Scientist: A histidine stands out in this site, in a short tail beyond a helix and a patch of strands. The target is the UPF0237 protein RUM_06200, or one domain of it: MRAVVTVIGKDNVGILHQVSGICAEYRANVIEVTQSVLQDLFAMIMLVDISAMTTDFAVLSDRMNQLGEELGLSIHTMHEDIFNSMHRI

The starting nanobody, numbered sequentially rather than by an antibody scheme, is: QVQLQESGGGLVQAGGSLRLSCAASGSIVIIFGMGWYRQAPGKEREFVAGIGILGKTDYADSVKGRFTISRDNDTVYLQMNSLKPEDTAVYYCAAKDLLGEGLGGGYSYWGQGTQVTVSS

Backbone model:
């Protein structure tokens, strides 16, 4: 089972480190990261294996939301199948 | 600003094959979805096929089993096999980037289209 973490907002030092650190805290394994910076705008998609997680998905999601509020970033966590349903234009 | 350029259209006999490609360029952040739509004269533009950044594909029922979408970074391909006269249309490349709140209300970019004509 996999989840997707999306991050959008003003670029700042250490965003990747902090997001992946939360994943490590809950034993969620980072599979793939895509990130880009356009001027001051940071965007990232992180694919995470949550099969061996020690807590519920909601706990991971809440912690990521808290990080977003602390950093002034839009951070969302969703199941992979939800994310995949959103690419259709 | 993202720009999409289609190529590969043309005239083909029924039962034949064509391969469309579309390259995205310009001020790209992250394109998390790319796909193809088509519009025949006098009809509404309809979805054909889409592919996400994680490789998940989706197809309209009318092309399933005959068309294959694939993606290499910011270039998307549509392999069209067993073409029928009803596949005749202008085919448009489309892309959705990660900008915008909620992902579902994000930006959409469209190519200028490439004509596909299938003769009987």
């Amino acid at each position: 089972m996999r989840a997707v973490v999306t991050v959008i907002g003003k670029d700042n030092v250490g965003i990747l480190h902090q997001v992946s650190g939360i994943c490590a805290e809950y034993r969620a394994n980072v599979i793939e990261v895509t990130q880009s910076v356009l001027q001051d705008l940071f965007a990232m998609i992180m694919l995470v294996d949550i099969s061996a997680m020690t807590t519920d998905f909601a706990v991971l999601s809440d912690r990521m939301n808290q990080l977003g509020e602390e950093l002034g970033l839009s951070i969302h966590t969703m199941h992979e199948d939800i994310f995949n349903s959103m690419h259709r234009i | 600003q993202v720009q999409l350029q289609e190529s590969g259209g043309g005239l083909v006999q029924a039962g034949g094959s064509l391969r469309l490609s579309c390259a995205a360029s310009g001020s790209i952040v992250i394109i998390f979805g790319m796909g193809w739509y088509r519009q025949a004269p006098g009809k509404e533009r309809e979805f054909v096929a889409g592919i996400g950044i994680l490789g998940k594909t989706d197809y309209a029922d009318s092309v399933k089993g005959r068309f294959t979408i694939s993606r290499d970074n910011d270039t998307v391909y549509l392999q069209m096999n067993s073409l029928k006269p009803e596949d005749t249309a202008v085919y448009y490349c489309a892309a959705k980037d990660l900008l915008g709140e909620g992902l579902g209300g994000g930006y959409s970019y469209w190519g200028q289209g490439t004509q596909v004509t299938v003769s009987s």

Colleague: That histidine is the target's H87. The structures and binding effects here are computed predictions, not experimental findings. Initially, the binder's I30 and L98 lie against the target's strands, while its D58 and K96 make polar contacts with the tail.

Scientist: Is the design with G33A, K56F and A94Y a stronger binder?

Colleague: Yes, predicted to be far stronger. A33 and F56 settle against the target's H87, and F56 keeps the lysine's contact with target N84. Y94 reaches farther than alanine, hydrogen-bonding to H87's backbone and touching target I89. Binder D58 also gains a hydrogen bond to H87. Enclosing the histidine probably helps, though no edit is isolated. This becomes the best design so far, the base for further edits.

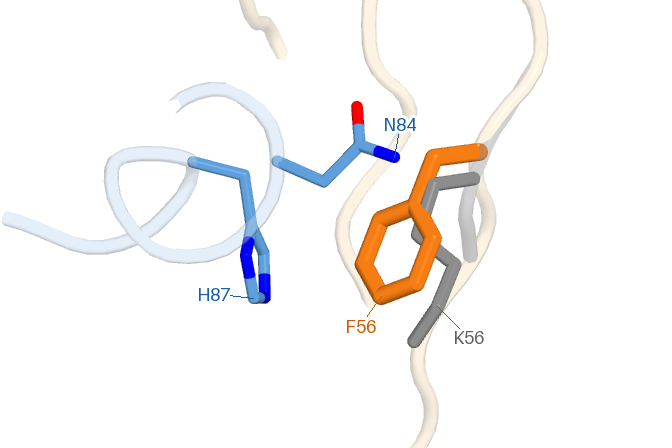
K56F beside target N84 and H87, with the old side chain gray, the new one orange and target residues blue. In every panel, a dashed line is a polar contact in that particular model; a bond that most other predictions lack is treated as absent in the text.

Scientist: Does Y94F hurt or help?

Colleague: It hurts predicted binding. Removing the hydroxyl removes the bond to the target's H87 backbone, and the ring loses target I89. The hydroxyl seems to hold the ring in place.

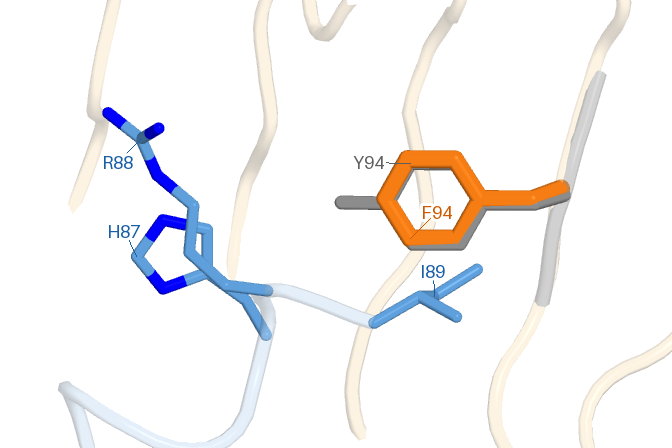
Y94F with target H87, R88 and I89.

Scientist: Is D58N enhancing, neutral or detrimental?

Colleague: Strongly detrimental in the prediction, with no reliable placement of the binder. Aspartate bonds to target H87 and forms a salt bridge with R88. Asparagine is similarly sized but neutral, suggesting that charge matters.

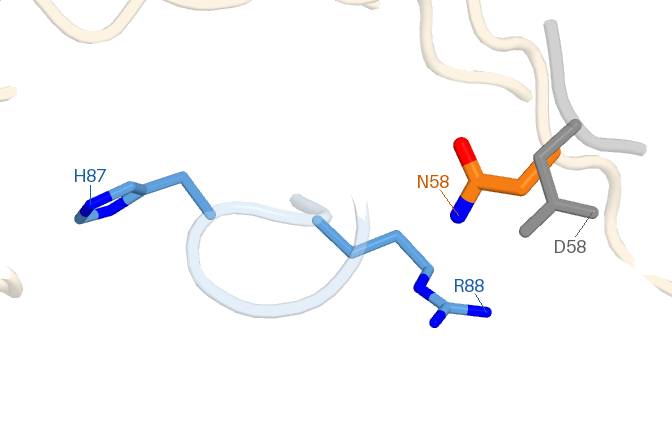
D58N with target H87 and R88.

Scientist: Does the binder bind better with L54R, G102H and G105D?

Colleague: No, it's predicted to bind far worse, in a shifted pose. L54's contact with target F83 disappears, and none of the new residues holds onto the target. Arginine may suit that greasy surface poorly, but replacing the glycines could also disturb CDR3.

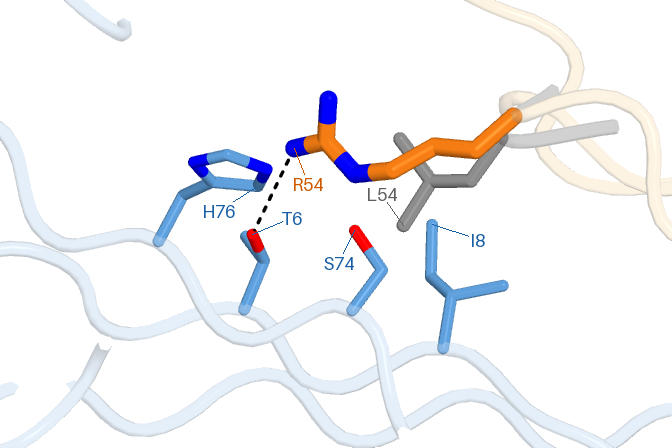
L54R near target T6, I8, S74 and H76, with the old binder laid onto the new pose.

Scientist: Do L54N, K96V and L99Y make a stronger binder?

Colleague: No, a much weaker one is predicted, and its position is uncertain. The leucines covered target F83 and L41, while K96 bonded to the backbone of target M86 and R88. Valine's side chain cannot make those bonds, though any of these edits could contribute.

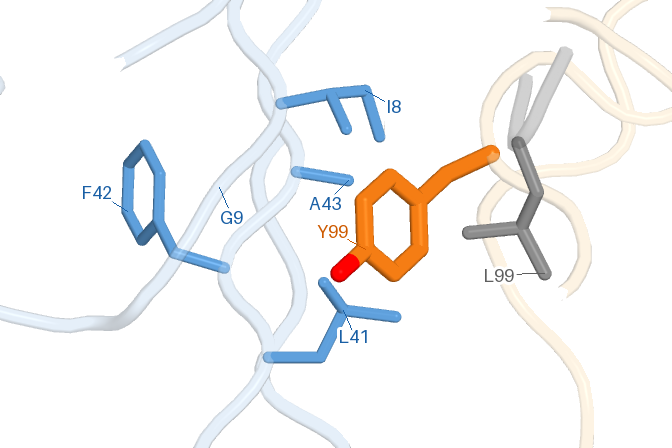
L99Y near target I8, L41 and A43, laid onto the earlier pose.

Scientist: Do S27T, F56Y and L98I hurt or help?

Colleague: They hurt, by the prediction. Y56 still touches target N84 and H87, I98 keeps target T6, I8 and I45, and position 27 loses only a faint brush with target L38. The contacts don't explain the drop.

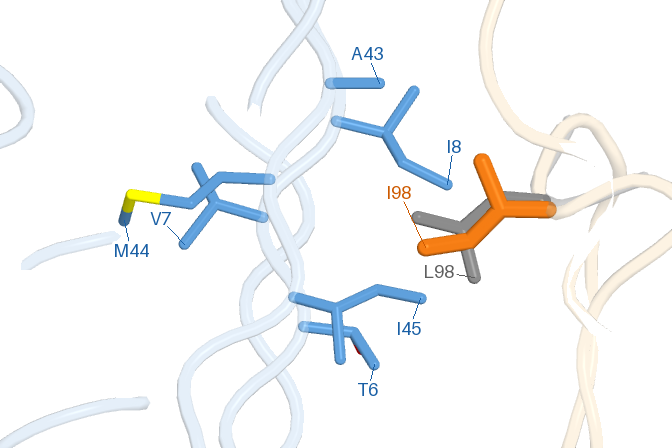
L98I with target T6, I8 and I45.

Scientist: How would you classify Y94A, G102A and S108T?

Colleague: As strongly detrimental to predicted affinity, leaving no dependable pose. Alanine cannot reproduce Y94's bond to target H87, a plausible cause. S108 also touched target I89, whereas G102 hardly met the target.

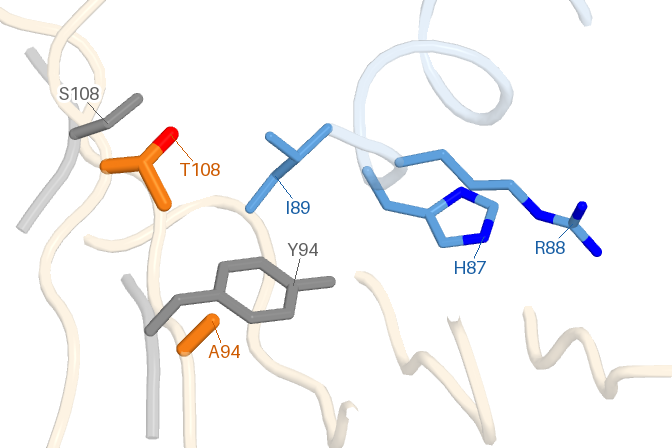
Y94A and S108T with target H87, R88 and I89.

Scientist: Is binding better with V29T, Y94A and L98Y?

Colleague: No, far worse in the prediction. T29 keeps the backbone bond to target S36, but A94 loses target H87, as do binder A33 and F47. Y98 retains only I8 of the leucine's target partners. Both the tail and strand contacts seem to suffer.

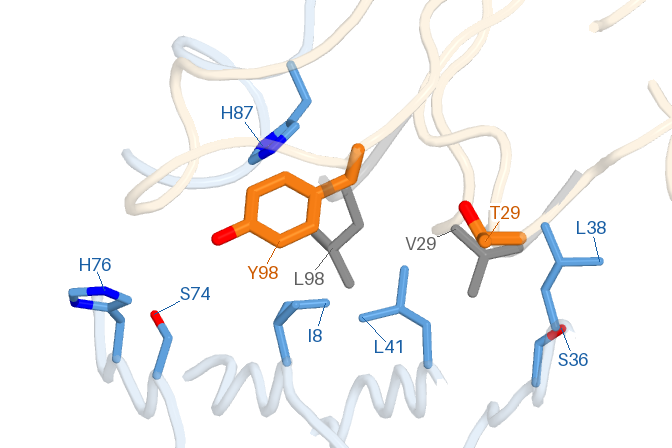
L98Y and V29T near target I8, S36, L38 and H87.

Scientist: Is the D58T design stronger?

Colleague: No, it's predicted to be far weaker, without a trustworthy pose. Threonine can hydrogen-bond but, like asparagine, offers no negative charge to target H87 and R88.

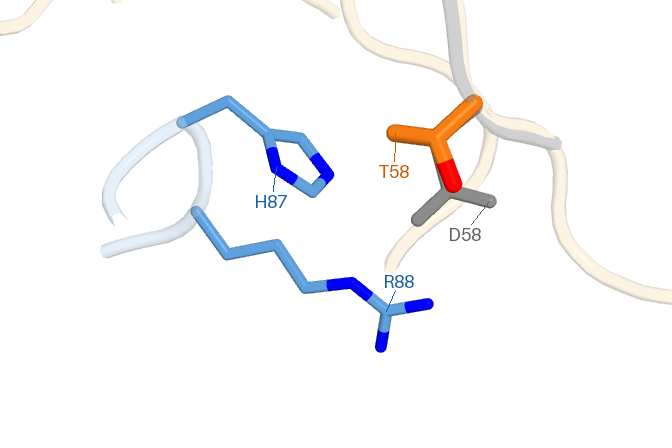
D58T with target H87 and R88, laid onto the earlier pose.

Scientist: Do Y94R and L98N help or hurt?

Colleague: They hurt computed binding. R94 bonds to the backbone of target I89 instead of H87. Polar N98 gives up the leucine's fit against target T6, I8 and I45, only grazing I8 and H87. Either loss could matter.

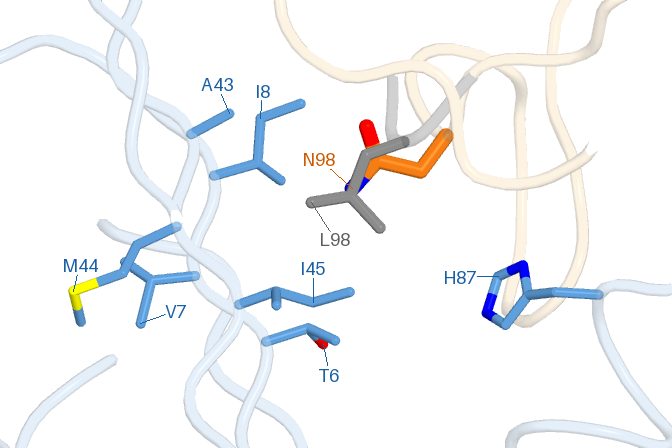
L98N near target T6, I8, I45 and H87.

Scientist: Are I28L and V29A enhancing, neutral or detrimental?

Colleague: About neutral for predicted affinity, so they aren't kept. Position 28 stays peripheral. A29 loses target A43 but preserves the bond to target S36, which uses the backbone and so needn't depend on valine.

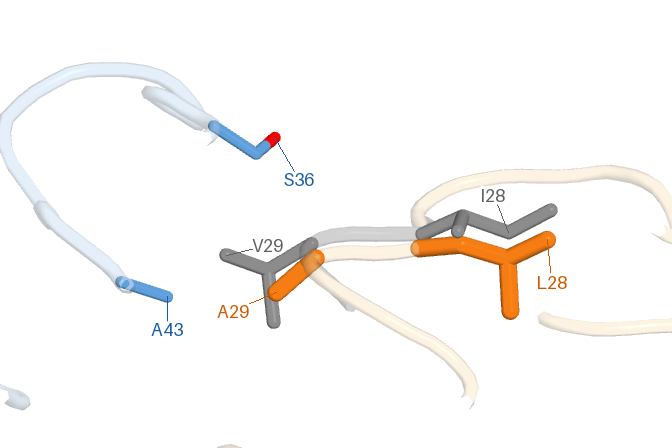
V29A and I28L with target S36 and A43.

Scientist: Does it bind better with Y94W?

Colleague: No, the prediction is far worse. Tryptophan still touches target H87 and I89, but lacks tyrosine's hydrogen bond. Binder K96 also loses its bonds to target M86 and R88, so the larger ring may displace the tail.

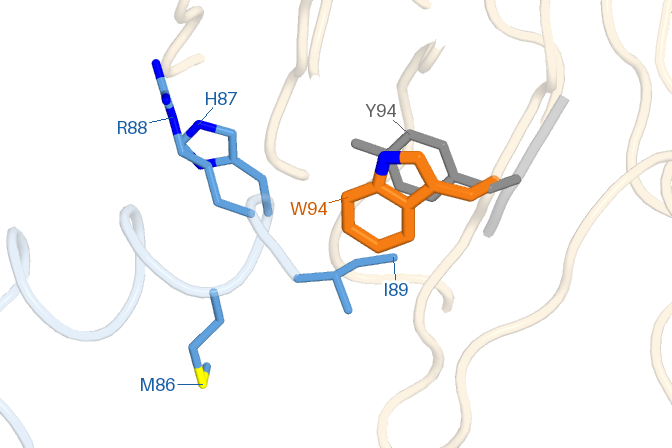
Y94W with target M86, H87, R88 and I89.

Scientist: Do S27R, V29S and F32N strengthen binding?

Colleague: No, predicted binding is much weaker and the pose is unresolved. S27 was marginal, V29 touched target A43, and F32 covered target F83 and M86. Since position 29 tolerated alanine, losing the aromatic ring is a reasonable but unproven suspect.

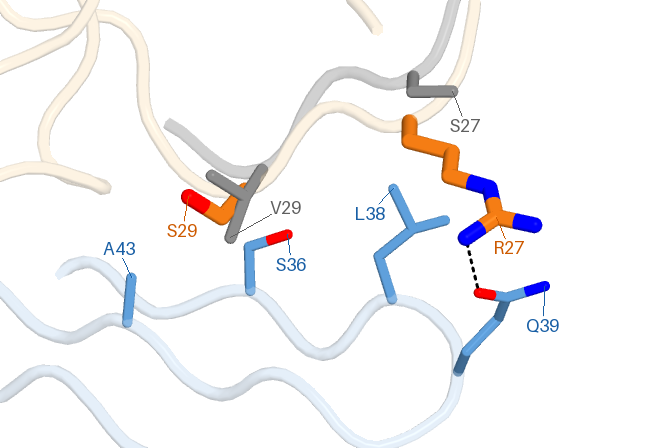
V29S and S27R near target S36, L38 and A43.

Scientist: Do Y94A and G102A hurt or help?

Colleague: They hurt badly in the model, with no convincing placement. S108T is therefore unnecessary for such a drop. Losing tyrosine's hold on target H87 and I89 is the likelier cause, though G102A isn't excluded.

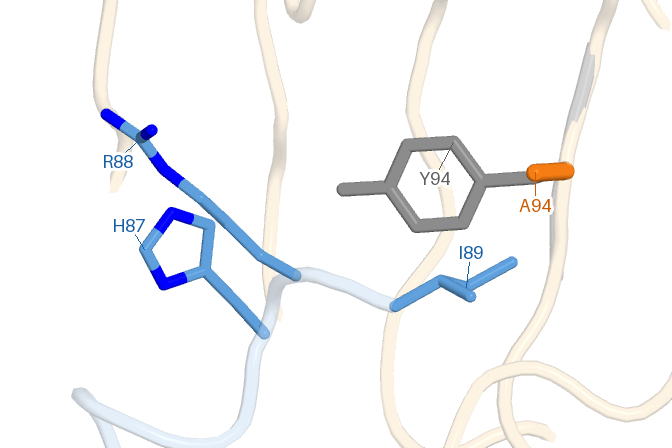
Y94A with target H87, R88 and I89, laid onto the earlier pose.

Scientist: How do you classify L54Y, K96L and G104Y?

Colleague: Strongly detrimental to predicted binding, and the binder sits differently. Y54 leaves target F83 for T6, H76, M78 and H87. L96 trades the tail's backbone for target S36 and L38, and Y104 makes only glancing contact. Losing the lysine's bonds may free the binder to move.

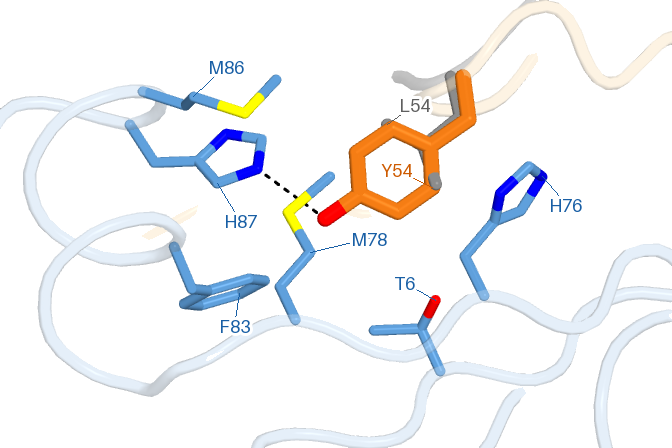
L54Y near target T6, H76, M78, F83 and H87, with the old binder laid onto the new pose.

Scientist: Is binding better with D58Q, L98W and G105M?

Colleague: No, it's expected to be far worse, with no reliable pose. Glutamine again removes the charge facing target R88. Tryptophan may also crowd the leucine's place by target I8 and I45, while G105 had no lasting contact.

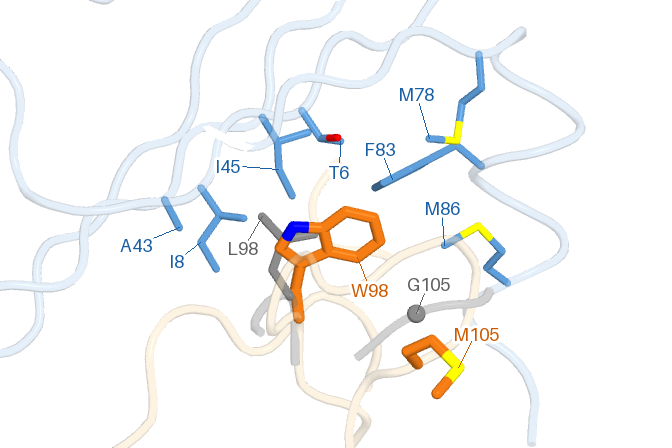
L98W and G105M near target I8, I45, F83 and M86.

Scientist: Is the I28Y design a stronger binder?

Colleague: Yes, predicted to be stronger, making it the best design so far. Tyrosine only skims target L38, much as isoleucine did, so its own contacts don't explain the gain. The effect may be indirect: binder V29 now reaches target L41, and Y94 reaches target R88.

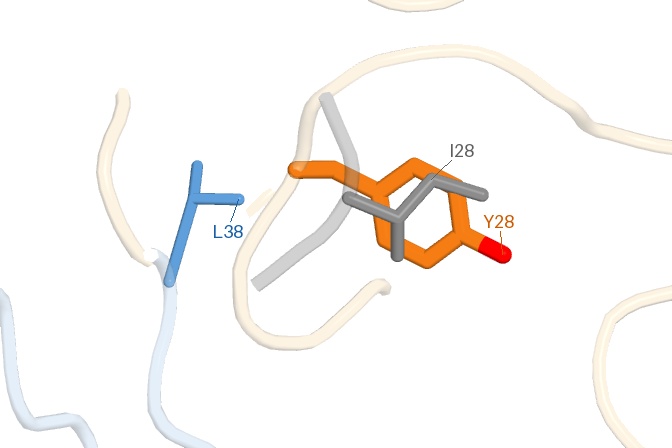
I28Y with target L38.

Scientist: Do Y28L, F56M and Y94I help or hurt?

Colleague: They hurt predicted binding greatly, and the pose is uncertain. The edits remove the rings beside target H87, along with Y94's hydrogen bond, and replace the newly added Y28. Their separate effects are unknown.

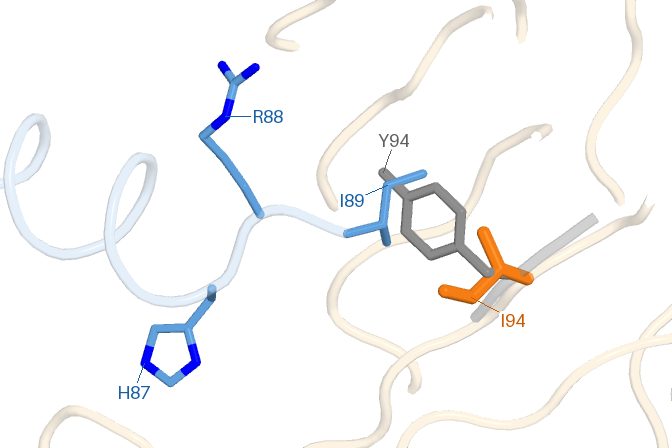
Y94I with target H87, R88 and I89.

Scientist: Are L54F and G104P enhancing, neutral or detrimental?

Colleague: Enhancing in the prediction, so both are kept. Leucine touched only target F83, whereas F54 also spreads over target V4, E32, I45 and L47. P104 gains target M86, which binder F32 relinquishes. The ring plausibly covers this mostly hydrophobic patch better, and proline may steady CDR3, but neither gets sole credit.

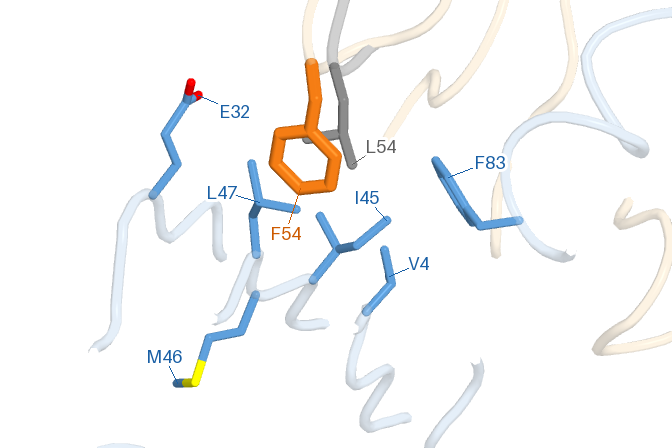
L54F with target V4, E32, I45, L47 and F83.

Scientist: Which design is best overall?

Colleague: That one, carrying I28Y, G33A, L54F, K56F, A94Y and G104P. It has a confidently modelled interface and is predicted to bind far better than the start: QVQLQESGGGLVQAGGSLRLSCAASGSYVIIFAMGWYRQAPGKEREFVAGIGIFGFTDYADSVKGRFTISRDNDTVYLQMNSLKPEDTAVYYCYAKDLLGEGLPGGYSYWGQGTQVTVSS

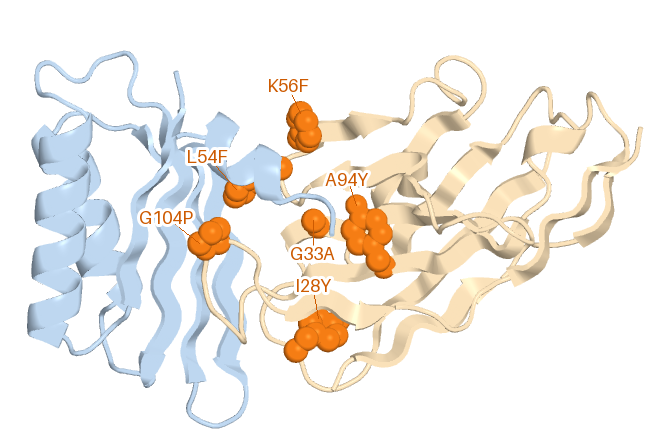
The final complex, with the target pale blue, the binder pale orange and side chains that differ from the start as orange spheres.

Scientist: So what does this target want from a binder?

Colleague: The predictions favor a close grip on its tail. The clearest preferences are binder Y94, whose hydroxyl reaches the backbone of target H87, and D58, which bonds to that histidine, although its salt bridge to R88 isn't evident in the final model. Binder A33 and F56 help surround H87, and K96 holds the neighboring backbone.

On the target's strands and F83, they favor hydrophobic side chains: binder I30, F32, I53, F54 and L98. Tyrosine is favored at 28 and proline accompanies a gain at 104, while position 29 contributes a backbone bond. The predictions argue against removing the charge at 58 or replacing Y94, even with another aromatic. Less certainly, because those edits came in groups, they discourage replacing K96 or L98, or putting polar side chains at 32 and 54.